Client: My target is an importin N-terminal domain-containing protein from rosids: MLLELFSFINTRYYGDILRGLFPLFGESEPDDAVRDNAAGAVARMIMAHPPSVPLNQVLPVFLKALPLKEDREESMAVYSCVSTLVLSSNQQILALVPELINLFAQVVVSPVETPEVKAQVGRAFSHLISLYGHQMQPLLSNLSPAHASALAAFAPKS

The starting design is a 66-residue minibinder: PTVLEQNHGVIIPVLNALKKKAPEKDKQFYQDMIDAANAAQDDPEKIDQMLEELAVVVERAAKEAQ

Modelled complex:
Amino acid sequence: MLLELFSFINTRYYGDILRGLFPLFGESEPDDAVRDNAAGAVARMIMAHPPSVPLNQVLPVFLKALPLKEDREESMAVYSCVSTLVLSSNQQILALVPELINLFAQVVVSPVETPEVKAQVGRAFSHLISLYGHQMQPLLSNLSPAHASALAAFAPKS
Amino acid sequence: PTVLEQNHGVIIPVLNALKKKAPEKDKQFYQDMIDAANAAQDDPEKIDQMLEELAVVVERAAKEAQ
Repeated sequence: MLLELFSFINTRYYGDILRGLFPLFGESEPDDAVRDNAAGAVARMIMAHPPSVPLNQVLPVFLKALPLKEDREESMAVYSCVSTLVLSSNQQILALVPELINLFAQVVVSPVETPEVKAQVGRAFSHLISLYGHQMQPLLSNLSPAHASALAAFAPKS
Repeated sequence: PTVLEQNHGVIIPVLNALKKKAPEKDKQFYQDMIDAANAAQDDPEKIDQMLEELAVVVERAAKEAQ
């Protein structure tokens, strides 16, 4: 009974909330802080109960809303969520490696993100290199020299 | 983090986003919900009730924006 009630509540509420949040991720949203808050909420929903979030539909929109632009209060929640999904080899986020590489490059060169956030992203990048190795070379070659150099600092040494 | 801490953390940024988009006459409604969520953050039953309320409020706000 408690498991059924808990499962019903989580699935019902998250679905309704996500449907209301989808318009806030688009480029048509003029307020960057609104988009950043929506991203923070989605990241927290994913971390609370991943099965209640349809990741195959949510992750492309979620990643396109990143990097955060104004509300740095959301940074740790958002980037820890992305890193956790990558480190656990979540199949839905691993379908979006080009998007992840572009995001990680922008985060690690950011003048405003903290070293702790960059370390989270760096661990995720290192994991991707461990999984895919040379297959990532075309994606890395498409980055600016500055972005590629910054990401290289997080590559695994062994 | 506990489910309680995560769900409180969902409620706040959603309400912040809705408040920022709302007409001035409606912003206090969202602020009152933010204050209630912060006052209840150690109360799992109240946080669950507020998640249900949030789903209704988000859907209403999305319809009014159309």

How does it sit?

Consultant: Its first helix runs along the target's Ala48, Met45, Arg44, Ala41, Asn37, Val34 and Leu21, while its third covers the target's Tyr13, Ile17 and Gly20. All structures and outcomes here are predictions, with no experiment behind them.

Client: What does L54V do, in the third helix?

Consultant: Predicted binding is much stronger. Leu54 rests on the target's Ile17, whereas Val54 has no steady partner in this model. Elsewhere, binder Val3 gains the target's Phe8 and Ile9, and binder Asp48 hydrogen-bonds to target Asn10. The shorter side chain may let the binder settle differently. This becomes the working design.

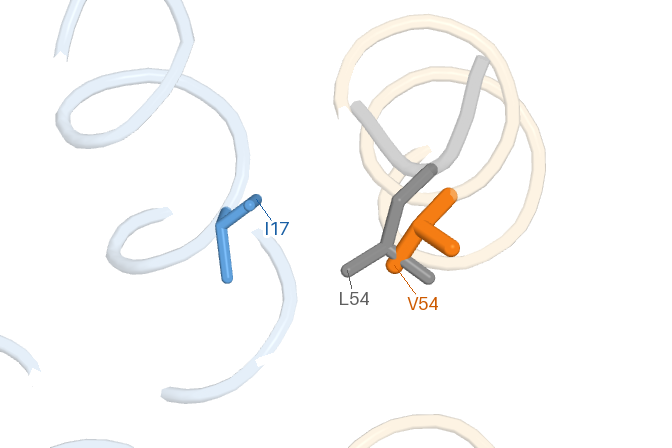
L54V beside target Ile17, with the old side chain gray, the new one orange and target residues blue. Only one of the repeated predictions is pictured each time, with dashes for its possible hydrogen bonds; a bond that most other predictions lack is treated as absent in the text.

Client: And A17Q, in the first helix?

Consultant: It is predicted to bind far worse. Ala17 sits against the target's Val34, and with glutamine no reliable binding arrangement emerges. A long polar group probably fits that close, greasy spot poorly.

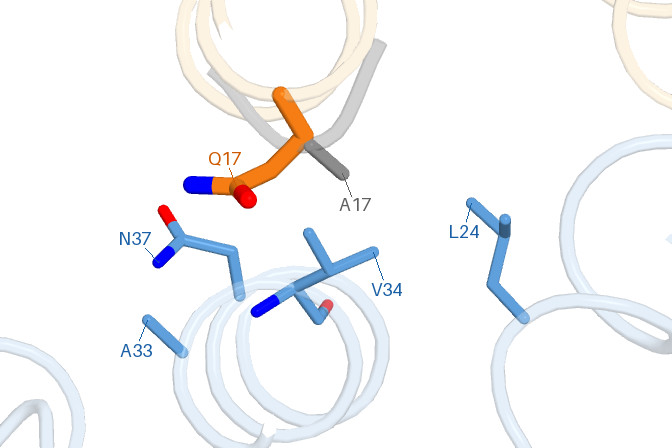
A17Q with target Leu24, Ala33, Val34 and Asn37.

Client: What about E59D, in the third helix?

Consultant: Predicted binding is essentially unchanged. Glu59 forms a salt bridge with the target's Arg19 but also lies against the like-charged Asp16. The shorter aspartate holds neither contact, so losing attraction and repulsion may cancel out. Glutamate stays.

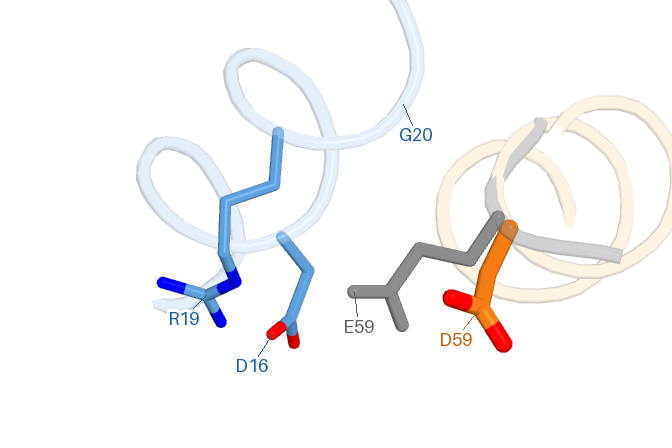
E59D with target Asp16, Arg19 and Gly20.

Client: How does Q6Y fare, early in the first helix?

Consultant: It is predicted to be tolerated. Tyrosine keeps glutamine's contact with the target's Ala48 and reaches Ile9 and Met47, while binder Lys20 pairs with target Asp71. These additions bring no evident gain, and Gln6 remains.

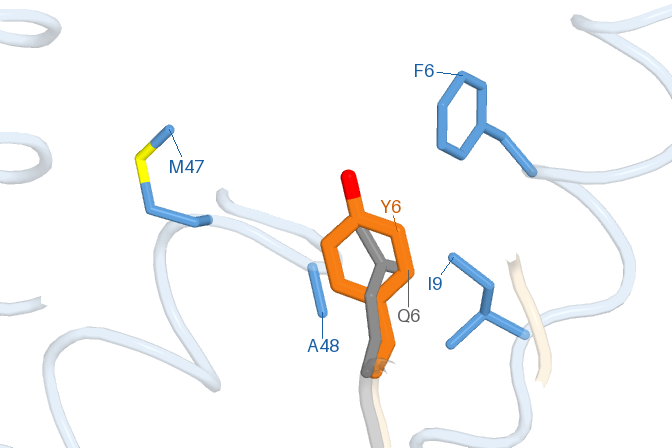
Q6Y with target Phe6, Ile9, Met47 and Ala48.

Client: And D48L, in the third helix?

Consultant: Predicted binding is weaker. Leucine trades aspartate's hydrogen bond to the target's Asn10 for packing against Phe6 and Ile9. Binder Val3 loses its hold on target Phe8 and Ile9, and binder Asn7 its bond to the Asn10 backbone. The hydrophobic contact apparently cannot repay those losses.

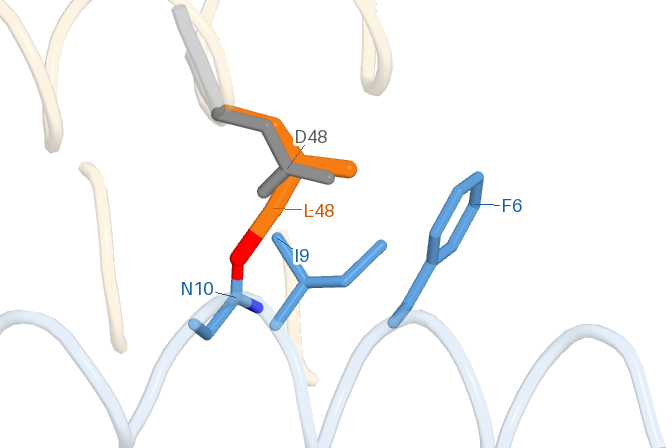
D48L with target Phe6, Ile9 and Asn10.

Client: What happens a turn along, with L51Y?

Consultant: This variant is predicted to bind worse. Both side chains touch the target's Asn10, Tyr13 and Ile17, but binder Asn7, Pro13 and Ala17 lose target Tyr14, Asn37 and Val34, respectively. The larger ring may nudge the first helix out of place.

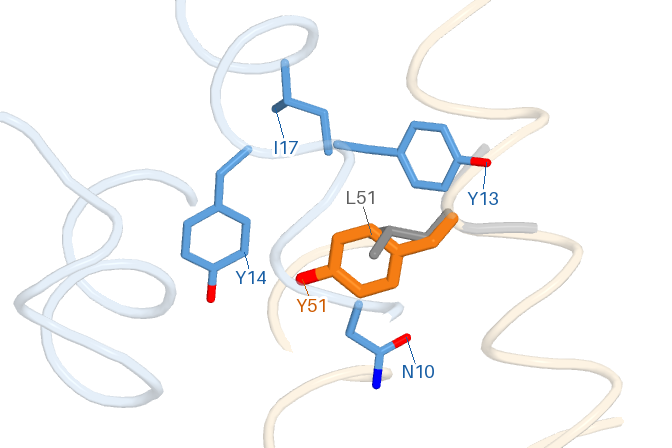
L51Y with target Asn10, Tyr13, Tyr14 and Ile17.

Client: And N7E, in the first helix?

Consultant: It is predicted to bind about equally well. Glutamate retains asparagine's contact with the target's Ile9 and its hydrogen bond to the Asn10 backbone, but drops the bond to Tyr14. With other contacts reshuffling too, that bond seems dispensable here. Asn7 stays.

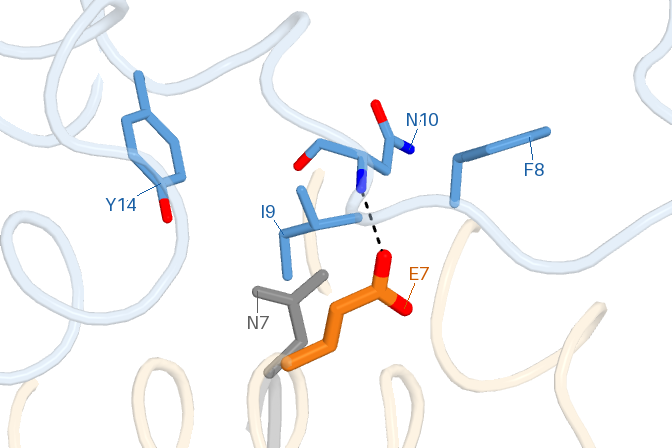
N7E with target Phe8, Ile9, Asn10 and Tyr14.

Client: What does E59Q do?

Consultant: The substitution is predicted to be advantageous. Glutamine gives up the salt bridge to the target's Arg19 but still lies against Asp16, now without charge repulsion. Binder Val58 also shifts from target Ile17 to Leu21. Keeping the Asp16 contact with a neutral group, which aspartate could not do, plausibly explains the gain. Gln59 joins the working design.

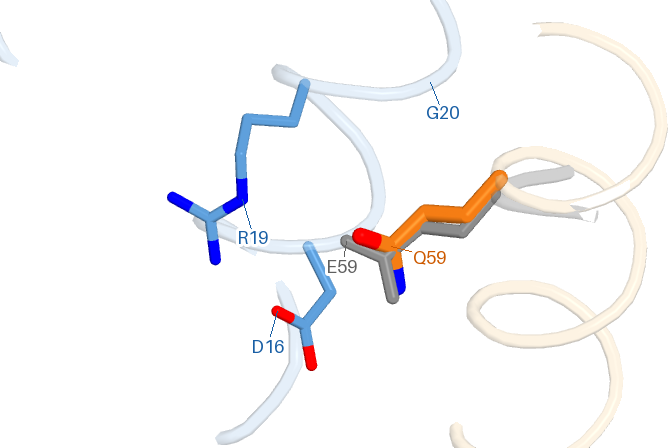
E59Q with target Asp16, Arg19 and Gly20.

Client: How about N7R?

Consultant: Predicted binding is far weaker. Arginine only grazes the target's Asn10, losing both the backbone and Tyr14 hydrogen bonds and the Ile9 contact. Binder Asp48 and Leu51 also part from Asn10. Asparagine and glutamate can both accept a backbone hydrogen bond, which arginine's side chain cannot, and that may be the difference.

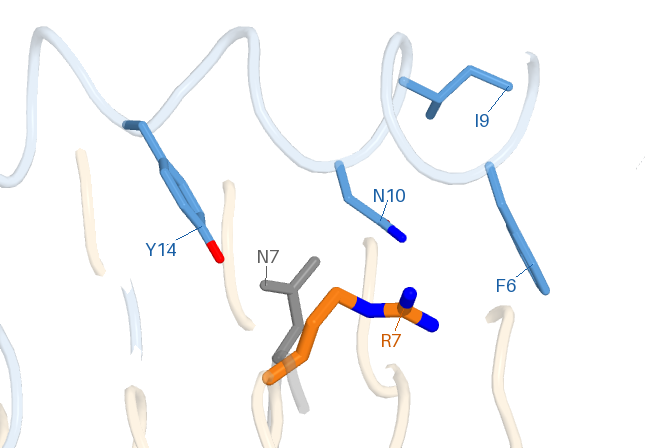
N7R with target Phe6, Ile9, Asn10 and Tyr14.

Client: And A17L?

Consultant: It is predicted to be damaging. Leucine extends alanine's contact with the target's Val34 to Leu24, Asn37 and Ala38, yet binder Asn7, Pro13 and Val58 lose target Ile9, Gly40 and Leu21, respectively. Taken with glutamine, this suggests that bulk here disturbs the fit, even when hydrophobic.

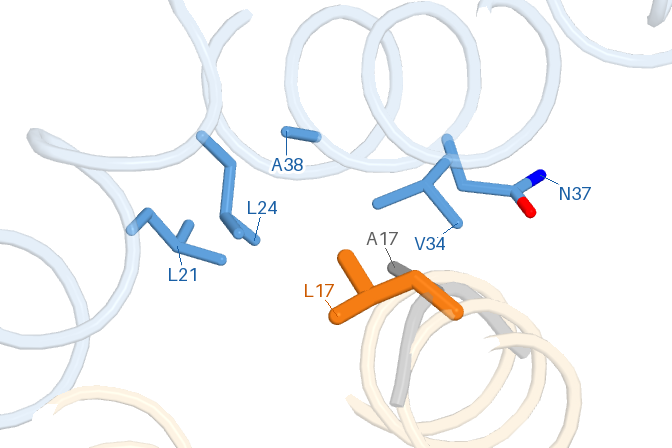
A17L with target Leu21, Leu24, Val34, Asn37 and Ala38.

Client: What of V58H, in the third helix?

Consultant: That variant is predicted to bind much worse. Val58 nestles against the target's Gly20 and Leu21, and with histidine the model cannot place the binder convincingly. Glycine lets a partner approach closely, probably leaving too little room for a polar ring.

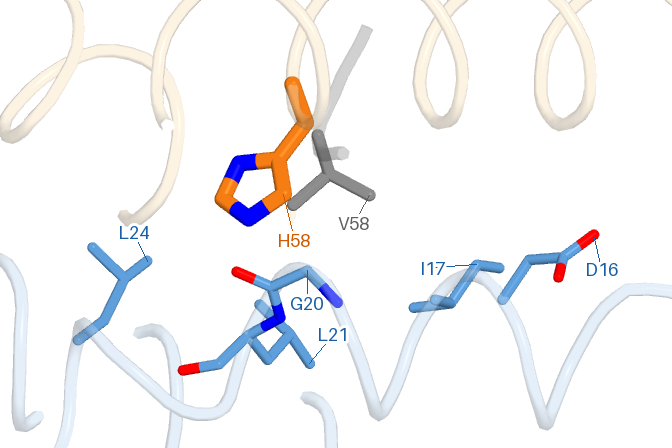
V58H laid onto the earlier design's pose, with target Asp16, Ile17, Gly20, Leu21 and Leu24.

Client: And E52Y, on the same helix?

Consultant: Predicted binding holds about level. Tyrosine still leans on the target's Tyr13 but lacks glutamate's hydrogen bond to it, so packing may suffice there. Glu52 is retained.

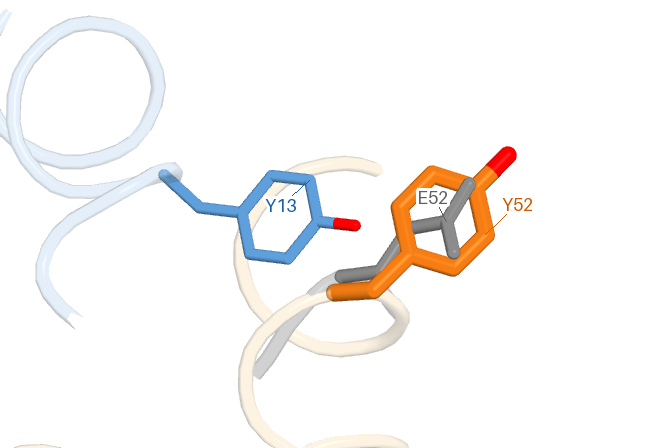
E52Y with target Tyr13.

Client: What does V14Y do, midway along the first helix?

Consultant: It is predicted to be severely damaging. Val14 meets the target's Leu21 in a hydrophobic contact, while the tyrosine variant has no dependable docked position. The ring is likely too large for the space.

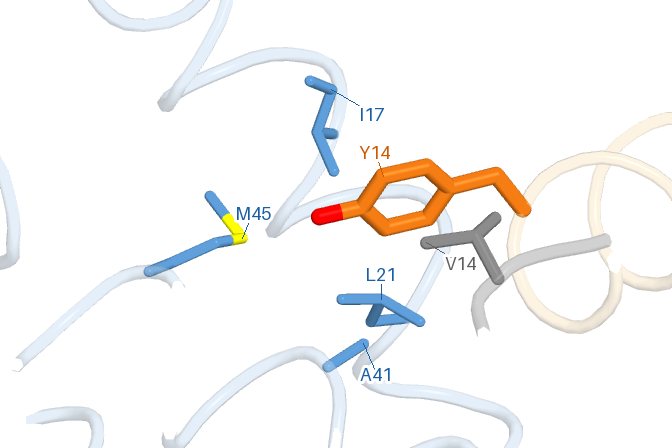
V14Y with target Ile17, Leu21, Ala41 and Met45.

Client: And P13S, next door?

Consultant: It is predicted to bind far better. Proline rests on the target's Asn37, Gly40 and Ala41, whereas serine keeps Ala41 and hydrogen-bonds to Arg44 and Glu74. Binder Ala17 and Lys20 also gain target Asn37, although binder Leu51 loses contacts. A small hydroxyl seems well matched to those charged neighbors, and removing proline may ease the helix too. The working design takes Ser13.

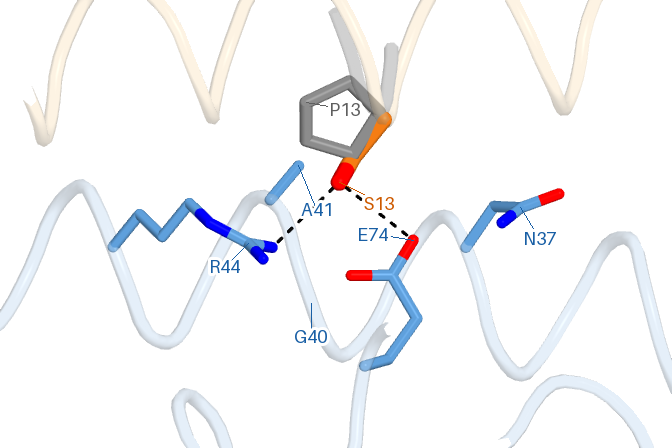
P13S with target Asn37, Gly40, Ala41, Arg44 and Glu74.

Client: How does K20H fare, further along that helix?

Consultant: It is predicted to be tolerated. Lys20 touches the target's Ala33 and Val34, hydrogen-bonds to Asn37 and forms a salt bridge with Asp71. Histidine keeps only Ala33, and the contacts don't explain why that costs so little. Lysine stays.

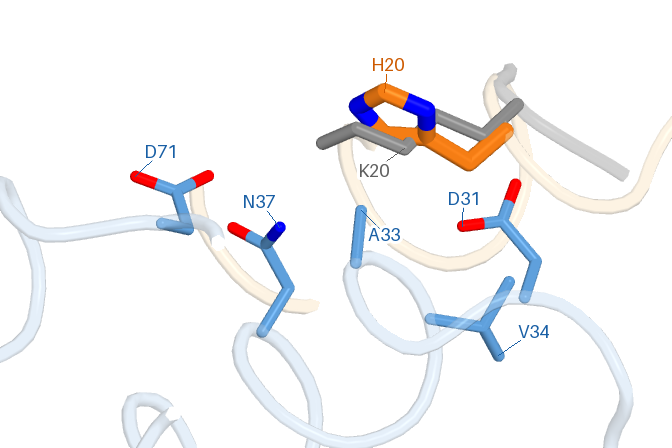
K20H with target Asp31, Ala33, Val34, Asn37 and Asp71.

Client: And K21W?

Consultant: Predicted binding is about the same. Tryptophan covers the target's Leu24 and Val34, as lysine does, but forfeits the salt bridge to Glu29 in a target loop. The packing may matter more than the charge. Lys21 is kept.

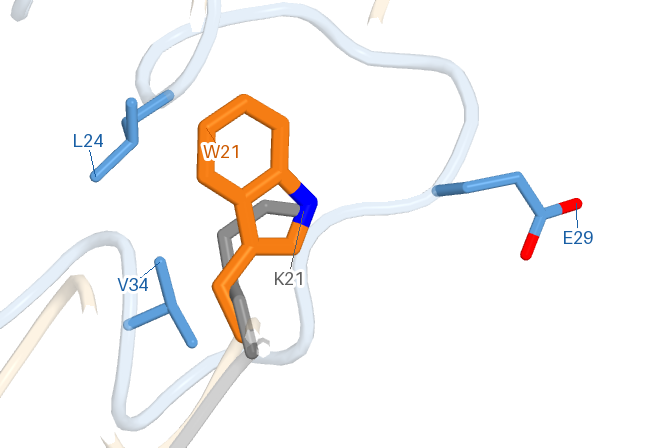
K21W with target Leu24, Glu29 and Val34.

Client: Which design comes out best overall?

Consultant: The one carrying L54V, E59Q and P13S, which is predicted to bind far better than the start: PTVLEQNHGVIISVLNALKKKAPEKDKQFYQDMIDAANAAQDDPEKIDQMLEEVAVVVQRAAKEAQ

Its interface is modelled with confidence. Here Val54 does touch the target's Ile17, and binder Asp48 forms a salt bridge with target Arg12.

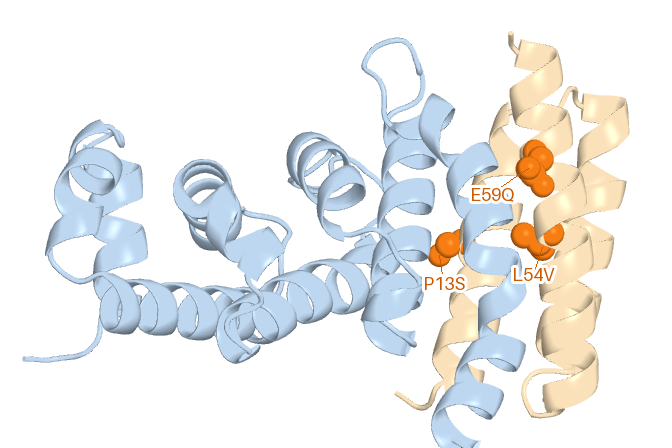
The final complex, with the target pale blue, the binder pale orange and side chains that differ from the start as orange spheres.

Client: So what does this target want from a binder?

Consultant: The predictions favor compact hydrophobic side chains in the middle of the interface: binder Val14 against target Leu21, Ala17 against Val34, Val54 by Ile17 and Val58 over Gly20. Binder Val10 also packs on target Arg44 and Met45, though no variant probes it.

Around that core, they favor well-matched polar groups: serine at binder position 13 for the target's Arg44 and Glu74, neutral glutamine at 59 beside Asp16, a hydrogen-bond acceptor at 7 for the Asn10 backbone, and aspartate over leucine at 48. Binder positions 6, 20, 21 and 52 each accept an aromatic replacement without predicted gain.

The changes to avoid, on these predictions, are bulkier side chains at binder positions 14, 17, 51 and 58, and arginine at 7. Touching more of the target does not by itself improve predicted binding, especially when the extra bulk appears to displace contacts elsewhere.